Minibinder variants against a Bacillales PfkB domain protein

The target is a carbohydrate kinase PfkB domain-containing protein from Bacillales.

Target sequence: MVDIVTLGETMGLLMPPNMQGKFKNAEQVVKNIGGAESNFAIGVSRLGQKVAWLSKLGNDPIGEEILYRLNGEKVNTEHVIITDLAPTGLMLKEKTFKGDPKVFYFRHHSAASTFRKEELNEDIIKEAKILHLTGITPSLSDACRELVVHAIMIAKENGVKVSFDPNIRLKLWSEQQARETILPLLKYVDYFFPGISEGHLLLNDNSLSPEQVIEAFLNLGVGRVILKLGPEGCVTADKWNRFYCKGYKVEEVDSVGAGDGFCAGYVSGVLKGLHHEECALLANAVGAMAVSQPGDYDALPTWHEVQQFLGEVEILTR

Starting minibinder sequence: MIKFLSPEFWKLYFEFNKEADKYFRKYLKEREKGGEDFNESASDAFYKFFESTREFWRKFRKRR

The two are predicted to dock like this:
């Protein structure tokens, strides 16, 4: 029995171990995994929550590694589908001497992109408390778009809360596709985690203030908006109340996975019975800790580490 | 011309959202009946949810 269910694509990651950077010149590679929903799952698991990750993987060594690493984080993978018909997705990174790393995807027709709504284990969702989804999953294929809509329908019919992080990747779909897919679902979303620029994108208006973005999403039917403001923190809001949570001042090292960690902190707070203001504080803390260290999910804290961080920050601000 | 987030937008969005919700709920109801004929009815309701969404947004693409 798990309290949180999430679903999406996790990929193998390969990169050269040295600073010379180019993949074609490397004789060795370092391997890892990455995916927004699995990062979230690891995050809530490290915070003490019981979580399941649903996906479809190829019958290949990359799929095996994904399961191995997630099981090591106590993420339930019992209902992950293994197929012989498509490979697990893969991404290559190469560092350049002069610039940001380049990422190359081999995820077209990946096993996860073929995950159909008819293949979804509905019982694990019906028995959960929260279904967490991102906008990445519906951008992968028509099948995944249908899967996300179906999962939301099952959750809402069974009183399961829906958590949604837009996590918009314009490399995967157009702004119009994102609007057409995400906006109609918002009336079914209980916790919505847009960044300010994602709010502007979805609402097609770059001039909107944070309050105008919040009001628009609430009018579109979202139960609670948790507006991410980056270093400035966040605002958690429903129709009656707003609470601004100031960001923690930390040195930013790597922002990958910070948004996933933010969502993990907030959702964990909800399940711990914290008030929404405390959930926002926890979310900010997890996000701040994630950006202050390298790695997609490696920097995501345990519950003990978050408590220690909060104690240290309070002492320093005295 | 219908401006995004205008009073006219909200009226149309509310009407569309009500229709889309109808298909959302019909899908769940038809799935519970079982059988192949009911699965086809559920499938029709599911895709009508998507079709109503696409029709709504098609109107706004013309305004460009």

Every structure and binding outcome here comes from prediction, not measurement.

Swap in F24Y and R31G, both in helix 1, and the binder is predicted to end up far weaker than the parent sequence (the best design so far, here the starting one). In the parent, binder F24 rests against target M153, K156 and Y188, and binder R31 forms a salt bridge with target E122. The variant has no reliable bound model, so any explanation is an inference from the old contacts. Tyrosine may push a hydroxyl into a largely nonpolar contact, while glycine gives up the charge pair and tends to destabilize a helix. Either could be responsible, and neither is kept.

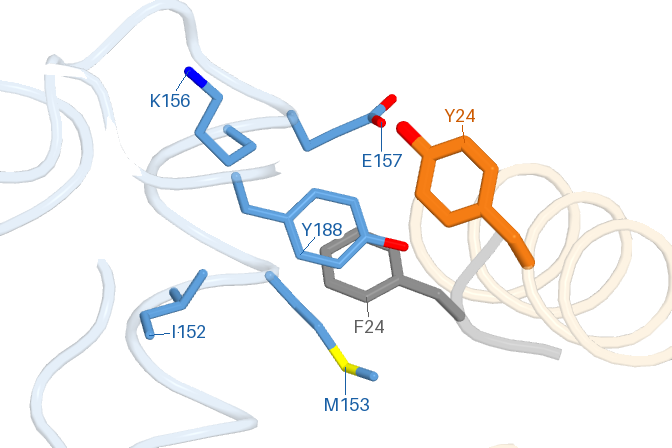
F24Y, with the variant laid onto the earlier design's pose, showing the old side chain in gray, the new one in orange, and target I152, M153, K156, E157 and Y188 in blue. Here and below, any dashes link polar atoms that lie close in one sampled model; the description keeps to bonds found in a majority of the models.

Judged against the parent sequence, the variant with L5M and R31N has a looser predicted hold on the target. Binder L5, in the N-terminal loop, touches target L203 in the parent, and methionine is similarly hydrophobic but more flexible. Asparagine at position 31 is short and neutral, so it cannot reproduce the salt bridge to target E122. That loss is a plausible cause, but the variant's placement is uncertain and the two effects cannot be separated. Both mutations are dropped.

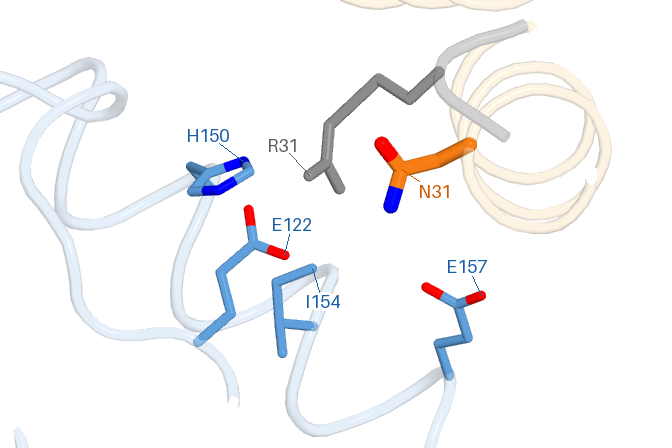
R31N, shown with target E122, H150, I154 and E157.

The predicted consequence of D21E with F49L is greatly weakened binding. In the parent, D21 on binder helix 1 hydrogen-bonds to target Y188, and F49 on helix 2 sits against target V149, M153 and L185. No dependable structure shows what replaces these contacts. Glutamate keeps the charge but may overshoot the hydrogen bond, and leucine may fill the hydrophobic patch less completely than an aromatic ring. The parent sequence stands.

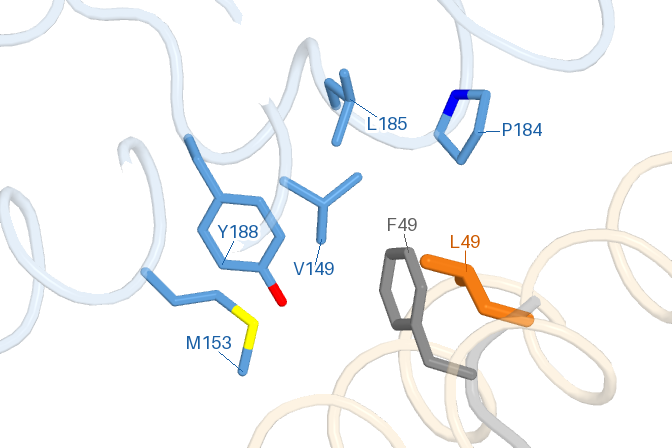
F49L, shown with target V149, M153, P184, L185 and Y188.

What the F46Y variant does to predicted binding, relative to the parent sequence, is reduce it sharply. Binder F46, on helix 2, is surrounded by target K117, E146, V149, H150 and M153. Tyrosine adds only a hydroxyl, yet the binder can no longer be placed with confidence. The site probably lacks either room for that group or a suitably positioned hydrogen-bond partner, and F46 stays.

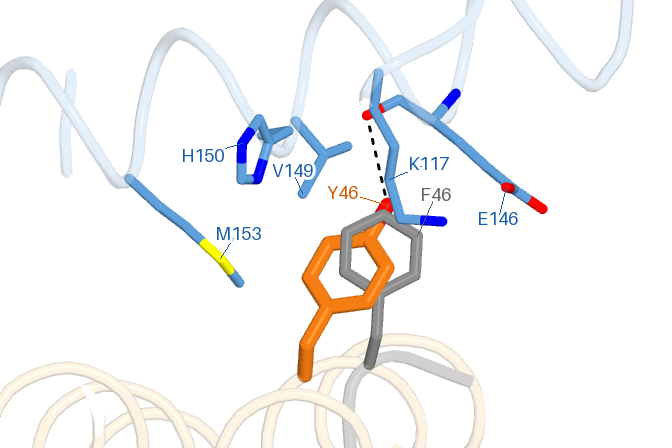
F46Y, shown with target K117, E146, V149, H150 and M153.

Swap in W57Q and the design is expected to end up a much weaker binder. W57, further along binder helix 2, lays its indole against target E180 and L183. Glutamine is smaller and more polar, and probably cannot cover the same surface, although the variant gives no trustworthy pose to confirm this. The tryptophan is retained.

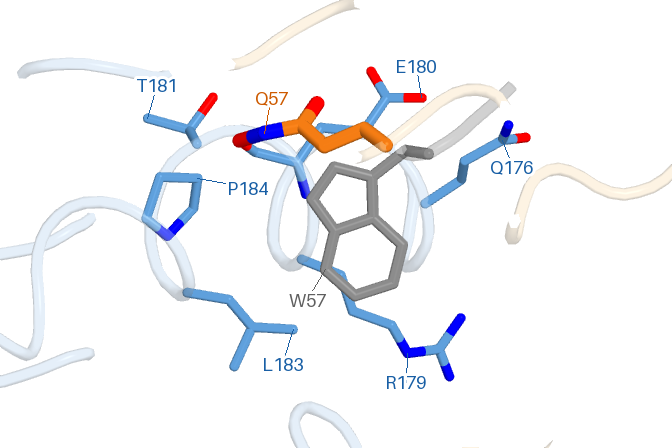
W57Q, shown with target Q176, R179, E180, T181, L183 and P184.

Judged against the parent sequence, the modelled hold of the variant carrying Y13L and F49R is far looser. Y13, on binder helix 1, hydrogen-bonds to the backbone of target L183 and leans on target L220, and a leucine side chain cannot make that bond. Arginine at position 49 would bring a charge to the nonpolar patch of target V149, M153 and L185. Both changes look costly, but the new contacts are unresolved and neither can be singled out. Neither is carried forward.

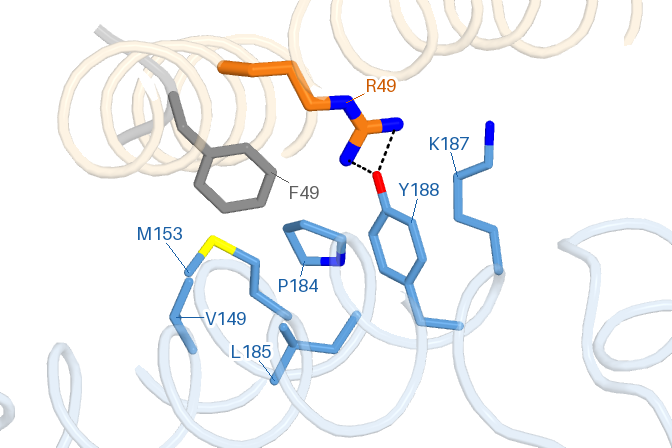
F49R, shown with target V149, M153, P184, L185, K187 and Y188.

The computed consequence of F46M is weakened binding, again without a well-defined complex. The loss is smaller than with tyrosine at this binder position. Flexible, nonpolar methionine may adapt to the site around target V149, H150 and M153 more easily than a hydroxyl-bearing ring, while still lacking the flat face of phenylalanine. F46 remains in the parent sequence.

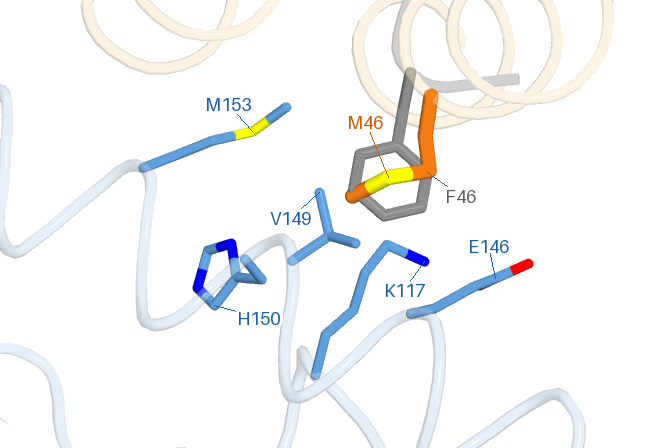
F46M, shown with target K117, E146, V149, H150 and M153.

What the R54K variant does to predicted binding, relative to the parent sequence, is improve it. Position 54 lies on binder helix 2, and neither arginine nor lysine makes a persistent contact with the target from there. The positive charge is unchanged, and the contacts do not explain the gain. R54K becomes part of the parent sequence.

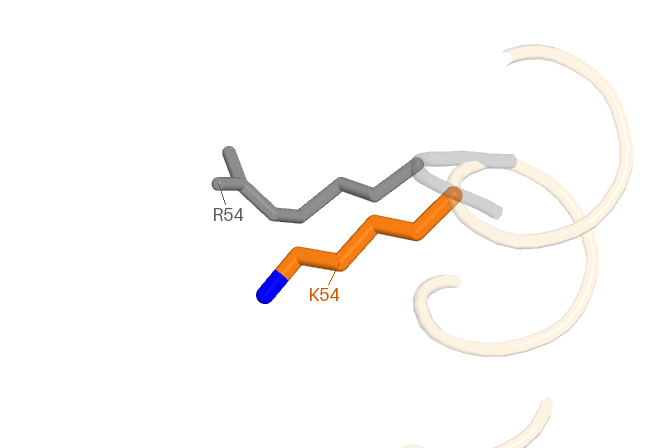
R54K, with no target residue close enough to be drawn.

Swap in L5S and the binder ends up far weaker in the prediction. In the updated parent, this binder loop residue lies against target A216. Serine is short and polar, so it probably gives up a hydrophobic contact that helps hold the loop down. No convincing bound arrangement emerges for the variant, and L5 is kept.

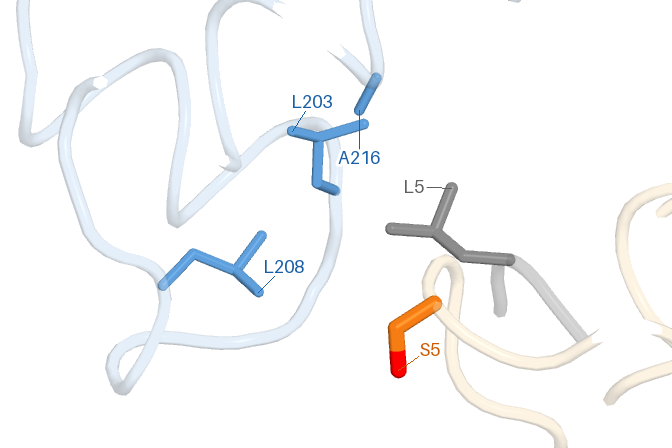
L5S, shown with target L203, L208 and A216.

Judged against the parent sequence, the F4Q variant's predicted hold on the target is much looser. Binder F4, in the same loop, nestles among target R179, L183, L203 and N204. Where glutamine would sit is unclear, but its amide seems a poor substitute for a ring lying against leucines and the aliphatic stem of an arginine. The result suggests that the loop is a real anchor despite lying outside the helices. F4 stays.

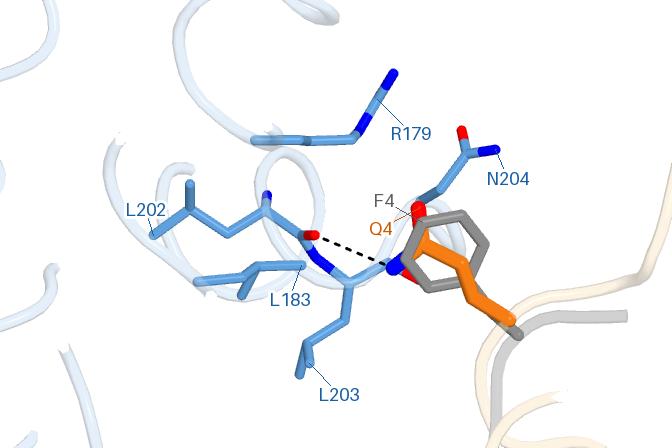
F4Q, shown with target R179, L183, L202, L203 and N204.

The expected consequence of L28E is severely weakened binding. L28, on binder helix 1, touches target M153 and E157 in the parent. Glutamate would take nonpolar surface away from the methionine and set a negative charge beside E157. Lost packing and repulsion are both plausible, though the variant's structure is too uncertain to show either. The mutation is discarded.

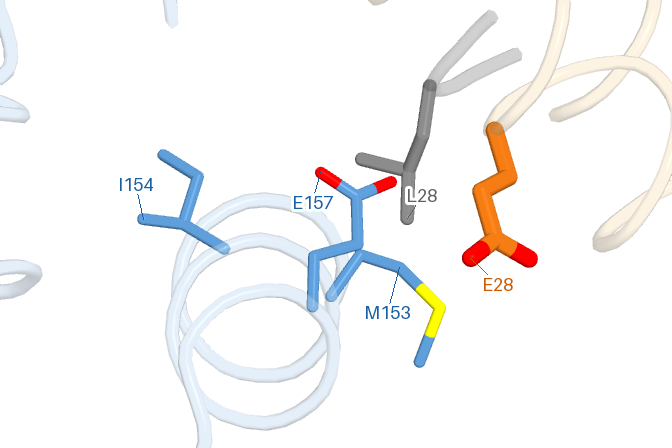
L28E, shown with target M153, I154 and E157.

What the variant with N17E and Y27N does to modelled binding is reduce it steeply from that of the parent sequence. On binder helix 1, N17 lies against target K187, while Y27 hydrogen-bonds to target H150 and rests its ring on H150 and M153. Glutamate could in principle pair with the lysine, whereas asparagine has neither the reach nor the ring of tyrosine. Chemistry therefore casts more suspicion on Y27N, but there is no reliable pose or single mutation to settle it. Both are dropped.

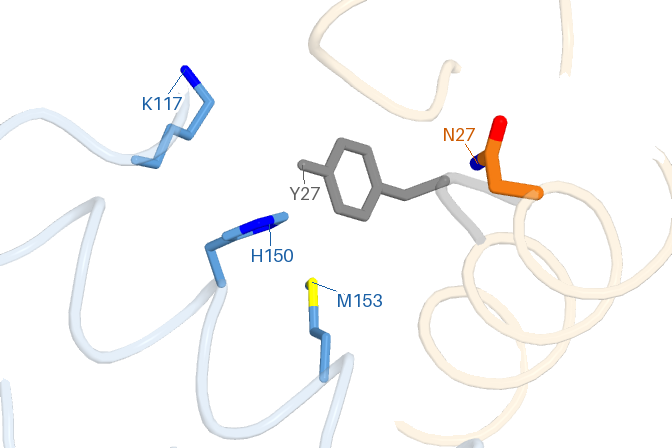
Y27N, with the variant laid onto the earlier design's pose, shown with target K117, H150 and M153.

Swap in F16M and the design is predicted to end up a stronger binder. This residue on binder helix 1 touches target P184 both before and after the mutation. Methionine may mould itself to the proline more comfortably than a rigid ring does, but the unchanged contact does not itself account for the gain. F16M joins R54K in the parent sequence.

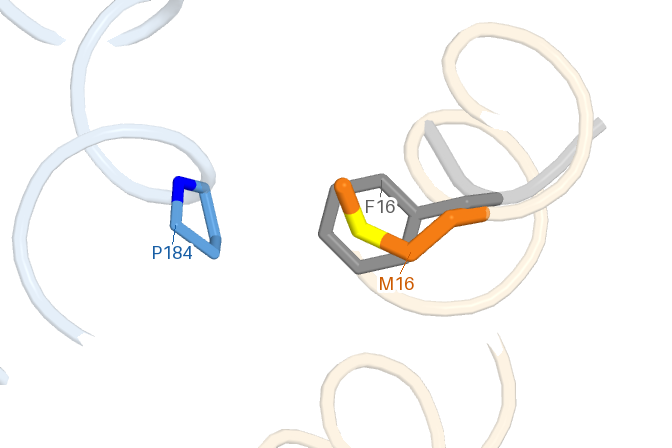
F16M, shown with target P184.

Judged against that parent sequence, the Y13F variant's computed hold is far looser. The parent's Y13 hydrogen-bonds to the target backbone at L183 and L220, and also leans on L220. Phenylalanine keeps the ring and removes only the hydroxyl, yet the binder no longer finds a convincing position. This points to the backbone hydrogen bonding as an important part of what tyrosine contributes, and Y13 is retained.

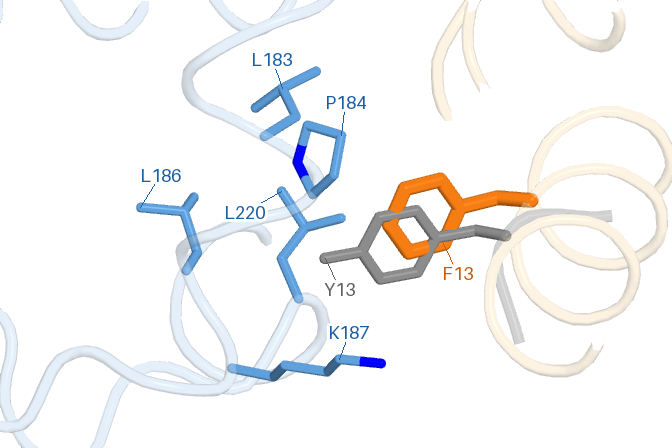
Y13F, shown with target L183, P184, L186, K187 and L220.

The predicted consequence of E32R with F50L is strengthened binding. On binder helix 1, E32 sits close to the like-charged target E157, and R32 turns that pairing into a salt bridge. On helix 2, F50 touches target R145, E146 and V149, whereas L50 reaches only V149. Elsewhere, binder W57 gains a hydrogen bond to the backbone of target E180, and binder F49 loses contact with target L185. Replacing repulsion with attraction is an appealing explanation, but neither mutation is tested alone, so the credit belongs to the pair. Both enter the parent sequence.

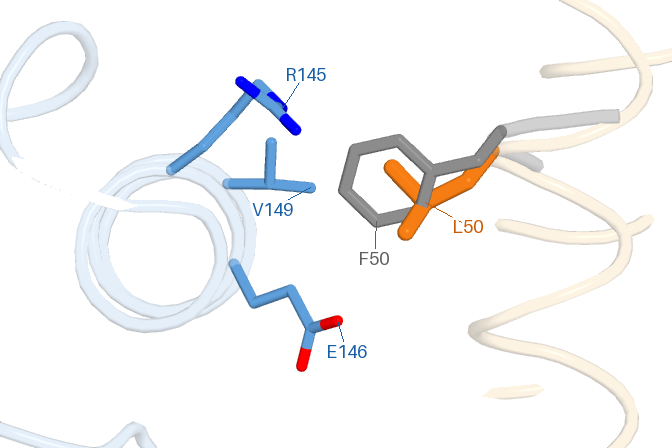
F50L, shown with target R145, E146 and V149.

What the variant with L5S and R64Q does to expected binding, relative to the parent sequence, is reduce it greatly. Binder L5 touches target A216, but S5 has no lasting target contact. Binder F4 also parts from target R179 and N204, and binder Y13 loses its hydrogen bond to the backbone of target L183. Position 64, at the binder's C-terminus, makes no consistent contact in either form. Since L5S alone also causes a large predicted loss, it is the likely cause here, perhaps by loosening the loop and its neighbours. Neither mutation is kept.

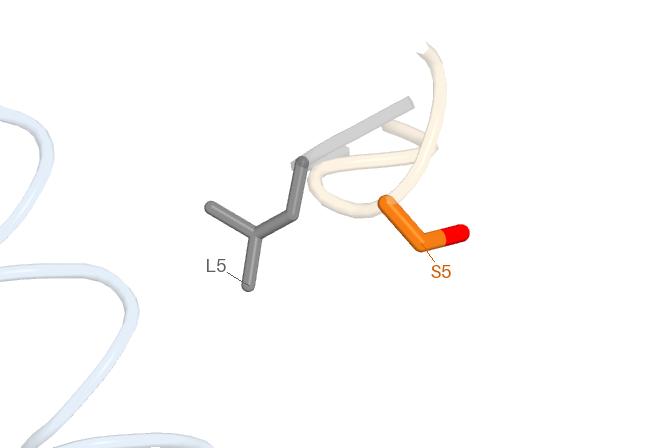
L5S, with the old binder laid onto the new pose and no target residue close enough to be drawn.

Swap in F9W and the binder is predicted to end up weaker. Either ring at this position on binder helix 1 touches target L220. With tryptophan, however, binder L5 moves from target A216 to L203, and binder W57 loses its hydrogen bond to the backbone of target E180. The larger ring may shift the binder's seating without gaining a new partner of its own. F9 stays.

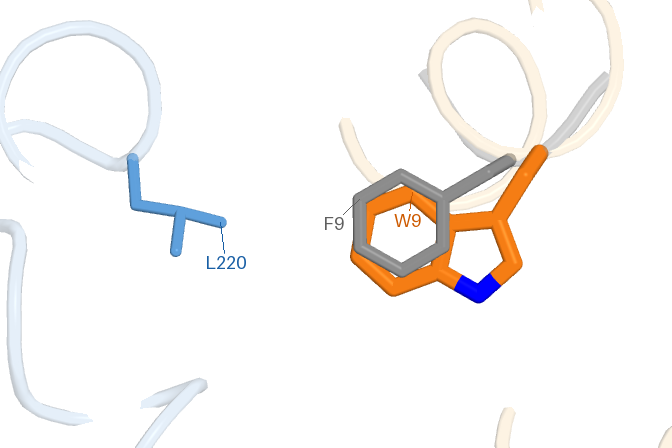
F9W, shown with target L220.

The best design overall carries F16M, E32R, F50L and R54K. It is predicted to bind far better than the starting sequence, and its interface is modelled with confidence.

Final minibinder sequence: MIKFLSPEFWKLYFEMNKEADKYFRKYLKERRKGGEDFNESASDAFYKFLESTKEFWRKFRKRR

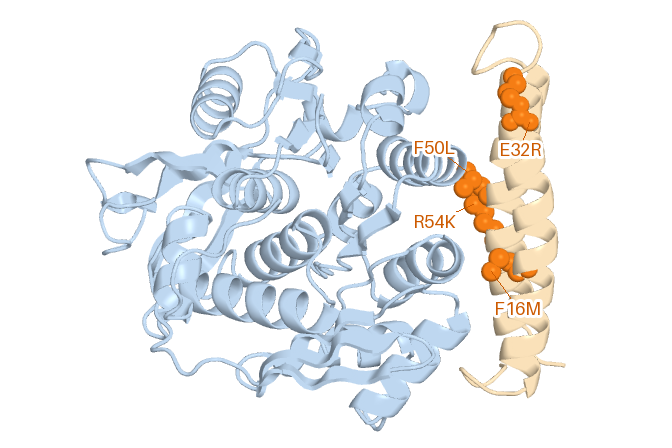
The whole final complex, with the target in pale blue, the binder in pale orange and the side chains that differ from the start as orange spheres.

Against this target, the predictions favor closely fitted hydrophobic side chains on both binder helices and the N-terminal loop. Single mutations give the clearest support to F4 near target L203, L5 at target A216, L28 at target M153, F46 among target V149, H150 and M153, and W57 over target E180 and L183. Hydroxyls need to be judged site by site: position 13 favors tyrosine, which bonds to the target backbone, while position 46 favors plain phenylalanine. More bulk is not always preferred, since methionine outperforms phenylalanine at position 16 and phenylalanine outperforms tryptophan at position 9.

The favored design also has F24, F49 and L50 along the target's V149 and M153 surface, and Y27 hydrogen-bonded to target H150. Its salt bridges pair binder D21 with target K187, R31 with target E122, R32 with target E157, and R61 with target E180. Evidence for these positions comes only from paired mutations or, for R61, from the model alone, and the preference for lysine at position 54 remains unexplained. The predictions argue against putting polar side chains in place of the hydrophobic anchors, removing the hydroxyl of Y13, and placing acidic residues beside target E157.